The target is a bacterial NAD(P)H-hydrate dehydratase, or possibly one domain of it, with this sequence: MGPGLGLHRYELVKTCLQSKWPLVLDADALTLLAEHSAECESLLKARESTPTVLTPHPKEAARLLGTSVEEVESDRFAAVQKLSERFHCYLVLKGKGTCIRGPKGPTFVISQGDSGLAKGGSGDLLSGILGAILLQGMTAQQAILLSVYLHGRASELLTQRTGTARSSLPSEIACELSTALKELEP

The starting design is a 69-residue minibinder: SFKDVKFYKIPSKDLLKAGSPKEIKKSVYDAKEEVKKELKKEGKDPKDYEFAAFINPEDGEILILAYRK

Backbone model:
């Protein structure tokens, strides 16, 4: 599935924001959020305790804040604080030292190898992990922290097995995710 | 499966003092070791678990996620 469908994509995002289900917004959904920020802020606030997770990379975070990538990278803690509070949501700011913050804080930084998120091209994978784990009945904070860790773990396993980045098709990443998730099952 | 996921908050004064990267790395190591001791007290074998660490500098805490392999 390619990027979104313009106005139809925003109508879909808006419908999702009005639902009672946990949501993960990445890629084109974040672009649409930035383009419709005043309306989306109201919709997100109305979701109250239902979790919404935004997973921007630095360029997407800058667009949402109306600032530059340089500004975001100069103070990643300030960026996640502003976004999580403005949109009443959980933030995963991707990059070196991925930052995770809910609407009330605090901000967490992953401390071990998280090179999978830094390599890019795997945003759909993180969104899938989040979607699966947010439905498991743990707290949103716990689910997000676990998901970020598992994403890095799956990316490490894929790199170790293939020895090459060229063959990292979405189906191959999904296979490695399934393997990584089986390590968590009894 | 996720029922075997546990989170531990371990205080670290080195985080509050903006300690060196080496001191922070040691604090993370010590935090993981403390969680292993807690698992043993619960009658669980730490070798059956994976450990992830997240840093919370605002409160001077290390969050250790422990889950069964």
């Amino acid at each position: 599935m390619g990027p979104g469908l313009g106005l139809h994509r925003y109508e879909l995002v808006k419908t999702c924001l009005q639902s009672k289900w946990p949501l993960v917004l990445d890629a084109d959904a974040l672009t649409l959020l930035a383009e419709h920020s005043a309306e989306c802020e109201s919709l997100l606030k109305a979701r109250e305790s239902t979790p919404t997770v935004l997973t921007p990379h630095p360029k997407e975070a800058a667009r949402l804040l109306g600032t530059s990538v340089e500004e975001v990278e100069s103070d990643r803690f300030a960026a996640v604080q502003k976004l999580s509070e403005r949109f009443h949501c959980y933030l995963v700011l991707k990059g070196k030292g991925t930052c995770i913050r809910g609407p009330k804080g605090p901000t967490f930084v992953i401390s071990q190898g998280d090179s999978g998120l830094a390599k890019g091209g795997s945003g759909d994978l993180l969104s899938g992990i989040l979607g699966a784990i947010l439905l498991q009945g743990m707290t949103a904070q716990q689910a997000i922290l676990l998901s970020v860790y598992l994403h890095g773990r799956a990316s490490e396993l894929l790199t170790q097995r293939t020895g090459t980045a060229r063959s990292s098709l979405p189906s191959e990443i999904a296979c490695e995710l399934s393997t990584a998730l089986k390590e968590l099952e009894p | 499966s996720f029922k075997d996921v546990k989170f531990y908050k371990i205080p670290s004064k080195d985080l509050l003092k903006a300690g060196s990267p080496k001191e922070i790395k040691k604090s993370v190591y010590d935090a993981k070791e403390e969680v292993k001791k807690e698992l043993k007290k619960e009658g669980k074998d730490p070798k059956d678990y994976e450990f992830a660490a997240f840093i919370n500098p605002e409160d001077g805490e290390i969050l250790i996620l422990a889950y069964r392999k």

The site combines an exposed target strand, running through Phe108, Val109 and Ile110, with a largely hydrophobic helical face that includes Leu145, Leu146 and Tyr149. The binder's second strand pairs with the target through backbone hydrogen bonds, from Ala53 to target Ser111 and from Ile55 to target Val109. Between them, binder Phe54 reaches the nonpolar side chains, while binder Glu58 forms a salt bridge with target Arg101 nearby.

All structures and effects on binding described here come from computation, and none has been measured. Substituted residues always belong to the binder, and each variant is built from, and compared with, the best design so far.

The first variant changes Phe2 to Asp and Ala53 to Leu, and it ranks worse. In the starting design, Phe2 rests against target Gln136 and Met138, and Ala53 lies where the two backbones meet. The variant cannot be placed reliably on the target, so its contacts are unknown. Leucine may crowd the strand pairing, although replacing an aromatic ring with a charge could also contribute.

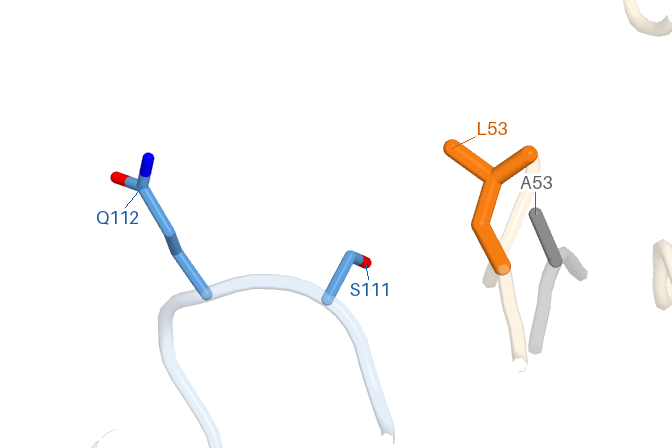
Ala53 to Leu beside target Ser111 and Gln112, with the old side chain in gray, the new one in orange and target residues in blue. Throughout, dashed lines are the polar contacts of just the one model drawn; only those that persist from model to model count as bonds in the text.

Changing Ala52 to Val, Ala53 to Met and Leu63 to Phe gives a poorer predicted binder. Ala52 originally touches target Tyr149, and Leu63 touches target Phe108. All three replacements add bulk, and no dependable binding arrangement emerges. Crowding is a reasonable inference, but it cannot be traced to one position.

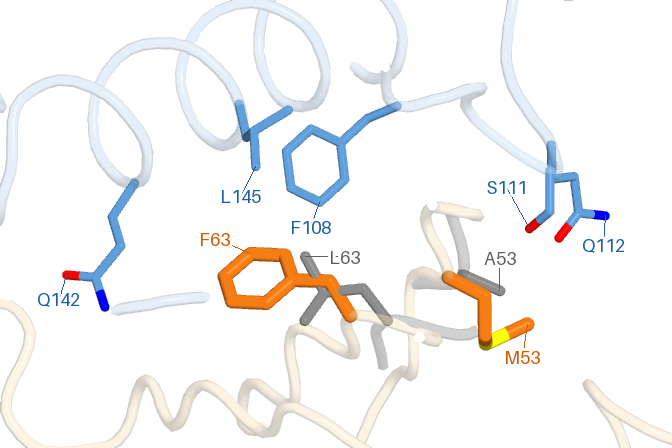
Ala53 to Met and Leu63 to Phe, with target Phe108, Ser111, Gln112, Gln142 and Leu145.

With Phe2 to Asn and Asn56 to Asp, predicted binding is reduced. The first substitution removes the ring that lay against target Met138. The second keeps the side chain's shape but puts a negative charge beside target Pro106 and Phe108, which offer nothing to balance it. The model of the complex is too uncertain to show which matters.

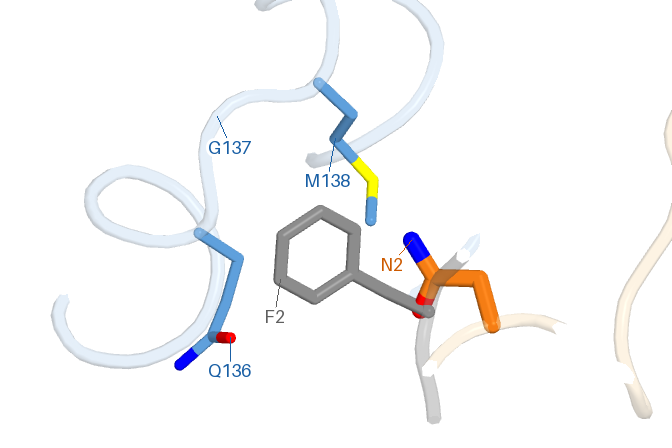
Phe2 to Asn near target Gln136, Gly137 and Met138.

Ala52 to Arg together with Phe54 to Leu ranks far worse. Phe54 normally fits among target Ile100, Phe108, Ile110 and Leu145, a space that leucine would probably fill less completely. Arginine, meanwhile, brings a long, charged chain to a spot where only a methyl group met target Tyr149. These remain inferences, since the variant finds no convincing placement.

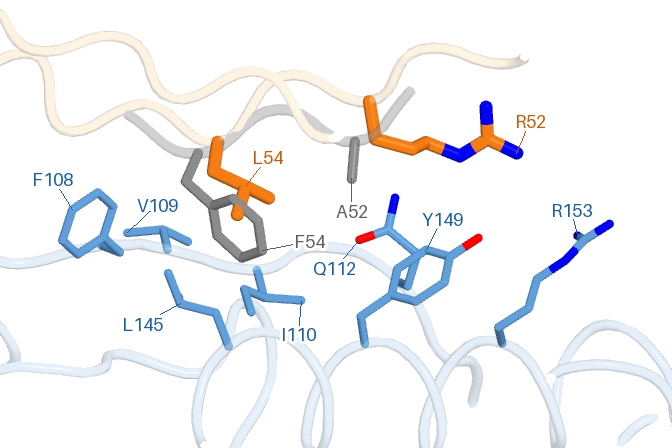
Phe54 to Leu and Ala52 to Arg, with target residues including Phe108, Ile110, Leu145, Tyr149 and Arg153.

Predicted binding is essentially unchanged by Phe54 to Trp and Glu58 to Lys. The larger ring keeps target Phe108, Ile110 and Leu145 as neighbors, leaves Ile100 and reaches Val109 and Tyr149. Binder Leu65 and Tyr67 also make new interactions with target Tyr149. Lysine gives up the salt bridge to target Arg101 and finds no lasting partner. Gains and losses may cancel, or both substitutions may matter little. The starting design stays in place.

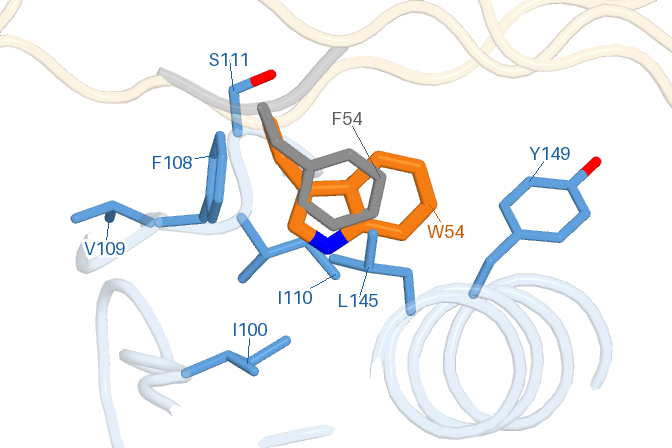
Phe54 to Trp among target Ile100, Phe108, Val109, Ile110, Leu145 and Tyr149.

The combination of Ile55 to Pro, Glu58 to Arg and Lys69 to Pro is a far poorer predicted binder, with no trustworthy model of the complex. Proline lacks a backbone amide hydrogen and fits badly within a paired strand, so it plausibly disrupts the link from position 55 to target Val109. Arginine could repel target Arg101, though the variant with lysine here held its rank. Lys69 had only grazed target Glu183.

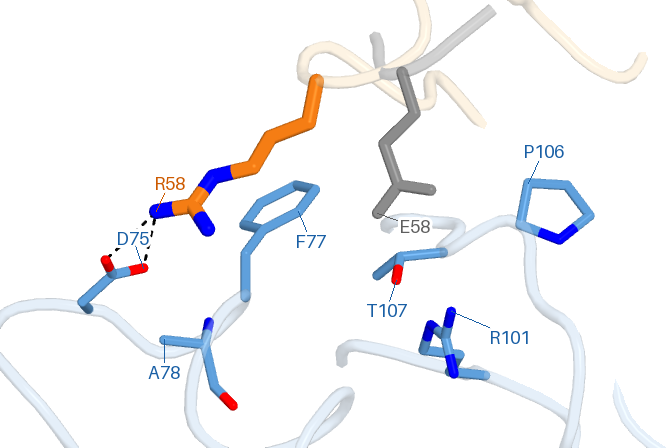
Glu58 to Arg, with target residues including Phe77, Arg101, Pro106 and Thr107.

A variant carrying Phe2 to Asn and Asp4 to Asn ranks better and becomes the best design so far. Position 2 leaves target Gln136 and Met138 to hydrogen-bond with the backbone of target Leu184. Asn4 bonds to the backbone of target Glu183, where Asp4 had no stable contact, and losing a negative charge may ease its approach to that acidic end of the target. Elsewhere, binder Val5 meets target Leu146, and binder Lys32 and Ala53 engage target Asp114. Asn2 also appeared in a variant that ranked worse, so its effect seems to depend on the accompanying substitution.

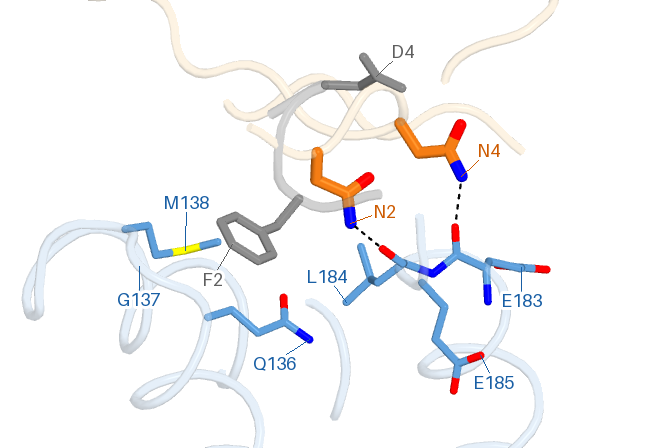
Phe2 to Asn and Asp4 to Asn, with target Gln136, Met138, Glu183, Leu184 and Glu185.

Phe7 to Met with Glu50 to Met reduces predicted binding. Met7 keeps target Gln142 and reaches Gln141, but loses the ring's contact with Leu145. Met50 trades a hydrogen bond to target Tyr149 and a salt bridge to Arg153 for nonpolar contact with Tyr149 and Leu184. The binder also shifts on the target, and the hydrogen bonds from its Asn2 and Asn4 disappear, so the cost may extend beyond either substituted position.

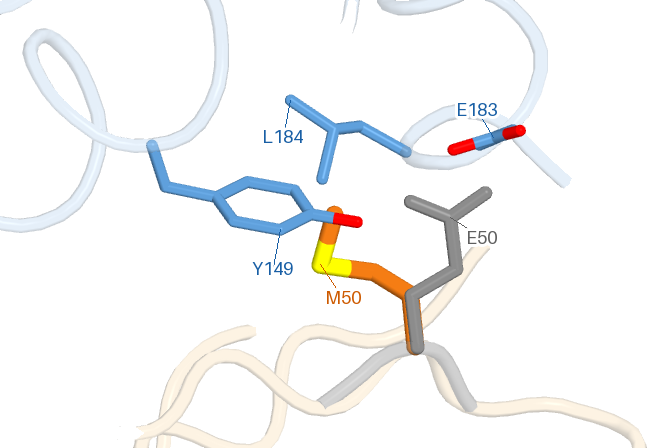
Glu50 to Met near target Tyr149, Glu183 and Leu184, with the earlier binder superimposed on the new placement.

Phe51 to Leu and Ile55 to Leu yield a better predicted binder, and both are carried forward. Position 51 only brushes target Asp114, before and after. Leu55 preserves the backbone hydrogen bond to target Val109 and adds close contact with Val109 and Ser111, although binder Leu63 loses touch with target Leu145. Leucine branches farther from the backbone than isoleucine, which may suit this surface, but a contribution from position 51 cannot be excluded.

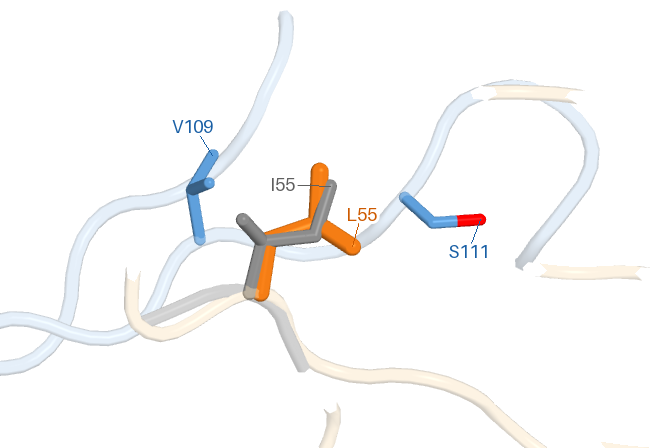
Ile55 to Leu beside target Val109 and Ser111.

Predicted binding is improved by Glu50 to Leu, Ala52 to Gly and Leu63 to Ile, and this variant becomes the best design so far. Leu50 abandons the polar interactions with target Tyr149 and Arg153 and settles against Tyr149, Leu181 and Leu184. Gly52 touches target Tyr149 only lightly, while Ile63 retains target Phe108. Binder Phe54 now reaches target Val109 and Val148, and binder Ala53 gains a hydrogen bond to target Ser111. Removing the methyl group at 52 may let the strand seat more closely, though the three substitutions cannot be separated. The improvement comes despite the loss of the hydrogen bonds from binder Asn2 and Asn4.

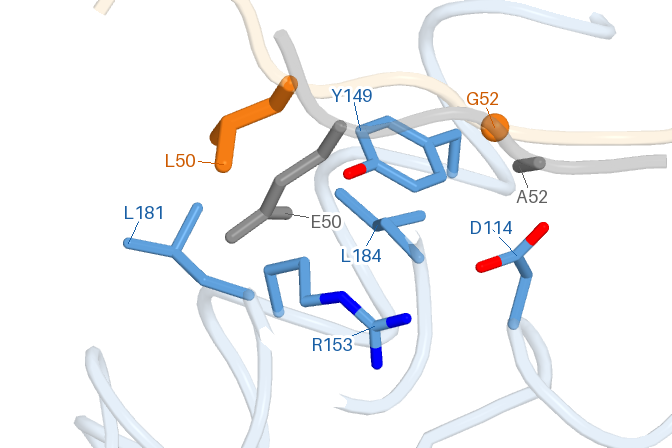
Glu50 to Leu and Ala52 to Gly, with target Asp114, Tyr149, Arg153, Leu181 and Leu184.

The next variant changes Phe7 to His, Leu50 to Met and Ala53 to Tyr, and it ranks far worse. No reliable complex is predicted. Histidine is more polar than the ring that met target Leu145, methionine is more flexible than leucine, and tyrosine adds considerable bulk beside target Ser111 and Asp114. Every enlargement of Ala53 has coincided with an uncertain placement, which suggests limited room, although none was tested alone.

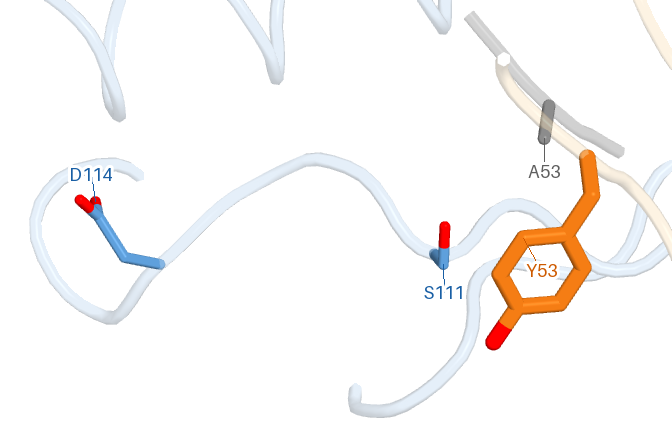
Ala53 to Tyr beside target Ser111 and Asp114.

Val5 to Ile plus Asp30 to Asn makes a poorer predicted binder. Ile5 touches target Leu146 as valine did, and position 30 has no steady partner in either form. The losses occur elsewhere: binder Leu50 parts from target Tyr149, binder Tyr67 parts from target Leu146, and binder Ala53 loses a hydrogen bond to target Ser111. The extra carbon may nudge the sheet outward, but the contacts do not establish a cause.

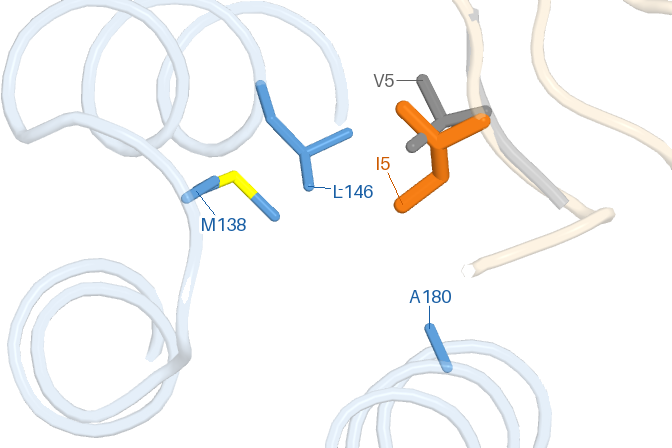
Val5 to Ile near target Met138, Leu146 and Ala180, with the earlier binder superimposed on the new placement.

After Lys6 to His and Pro21 to Glu, predicted binding is about the same, and neither substitution is kept. Position 6 makes no persistent contact with either side chain, and Glu21 merely skims target Gln112. This fits two positions lying outside the main interface.

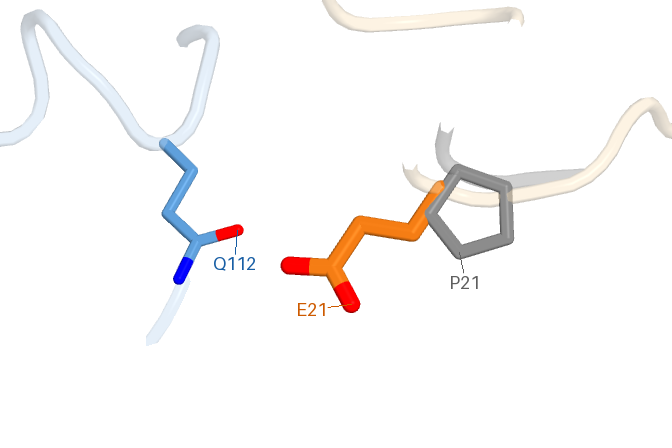
Pro21 to Glu near target Gln112.

Phe7 to Trp, Asn56 to Asp and Tyr67 to His together rank far worse. Trp7 adds target Leu146 to its neighbors, and Asp56 stays beside target Pro106 and Phe108. His67 leaves target Leu146 and Leu150 for Tyr149, Glu183 and Leu184, hydrogen-bonding to the tyrosine, while binder Asn4 finds new bonds to the target backbone. However, binder Leu50, Ala53 and Phe54 lose interactions with target Tyr149, Ser111 and Val109, respectively. Gains at the edge apparently fail to offset a looser central strand, and the charge at 56 may again be unfavorable.

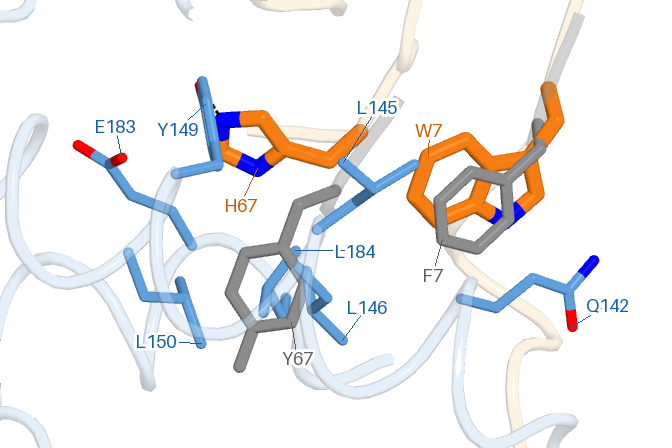
Tyr67 to His and Phe7 to Trp, with target residues including Gln142, Leu145, Leu146, Tyr149 and Leu150.

Predicted binding is greatly reduced by Asn2 to Arg, Phe54 to Met and Tyr67 to Leu. Arg2 rests against target Gly137, and Leu67 keeps target Leu146 and Leu150 while adding Tyr149. Met54 retains target Ile110, Leu145 and Tyr149 but no longer reaches Ile100, Val109 or Val148. Binder Ala53 also loses its hydrogen bonds to target Ser111, and binder Phe7 loses target Leu145. An underfilled pocket that weakens the adjacent strand pairing is a plausible explanation, though Met54 is not tested alone.

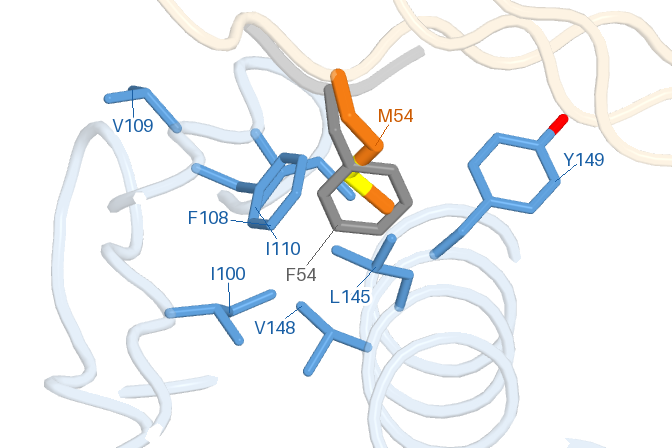
Phe54 to Met among target Ile100, Phe108, Val109, Ile110, Leu145, Val148 and Tyr149.

The best design overall carries Phe2 to Asn, Asp4 to Asn, Glu50 to Leu, Phe51 to Leu, Ala52 to Gly, Ile55 to Leu and Leu63 to Ile. It ranks far better than the starting design, and its interface is predicted with confidence. Its sequence is: SNKNVKFYKIPSKDLLKAGSPKEIKKSVYDAKEEVKKELKKEGKDPKDYLLGAFLNPEDGEIIILAYRK

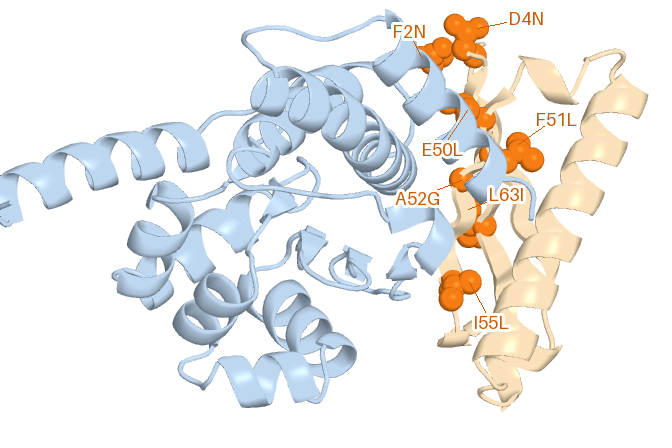
The whole final complex, with the target in pale blue, the binder in pale orange and side chains that differ from the start as orange spheres.

Against this target, the predictions favor a binder strand that pairs closely with target Val109 and Ser111. That means small residues at binder positions 52 and 53, an aromatic ring at 54 to fill the space among target Ile100, Ile110, Leu145 and Val148, and leucine at 55. Around this center they favor nonpolar contact: binder Leu50 against target Tyr149, Leu181 and Leu184, binder Ile63 against target Phe108, and binder Val5, Phe7, Leu65 and Tyr67 along the target helix bearing Leu145 and Leu146. Salt bridges from binder Lys32 to target Asp114 and from binder Glu58 to target Arg101 border the interface, though the latter can be lost without a net predicted cost when Trp54 accompanies the change.

The predictions disfavor variants with bulk at binder position 52 or 53, a smaller nonaromatic residue at 54, proline at 55, a negative charge at 56 or a replacement for Phe7. Each of these was tried alongside other substitutions, so they are patterns to be cautious about, and their individual effects remain uncertain.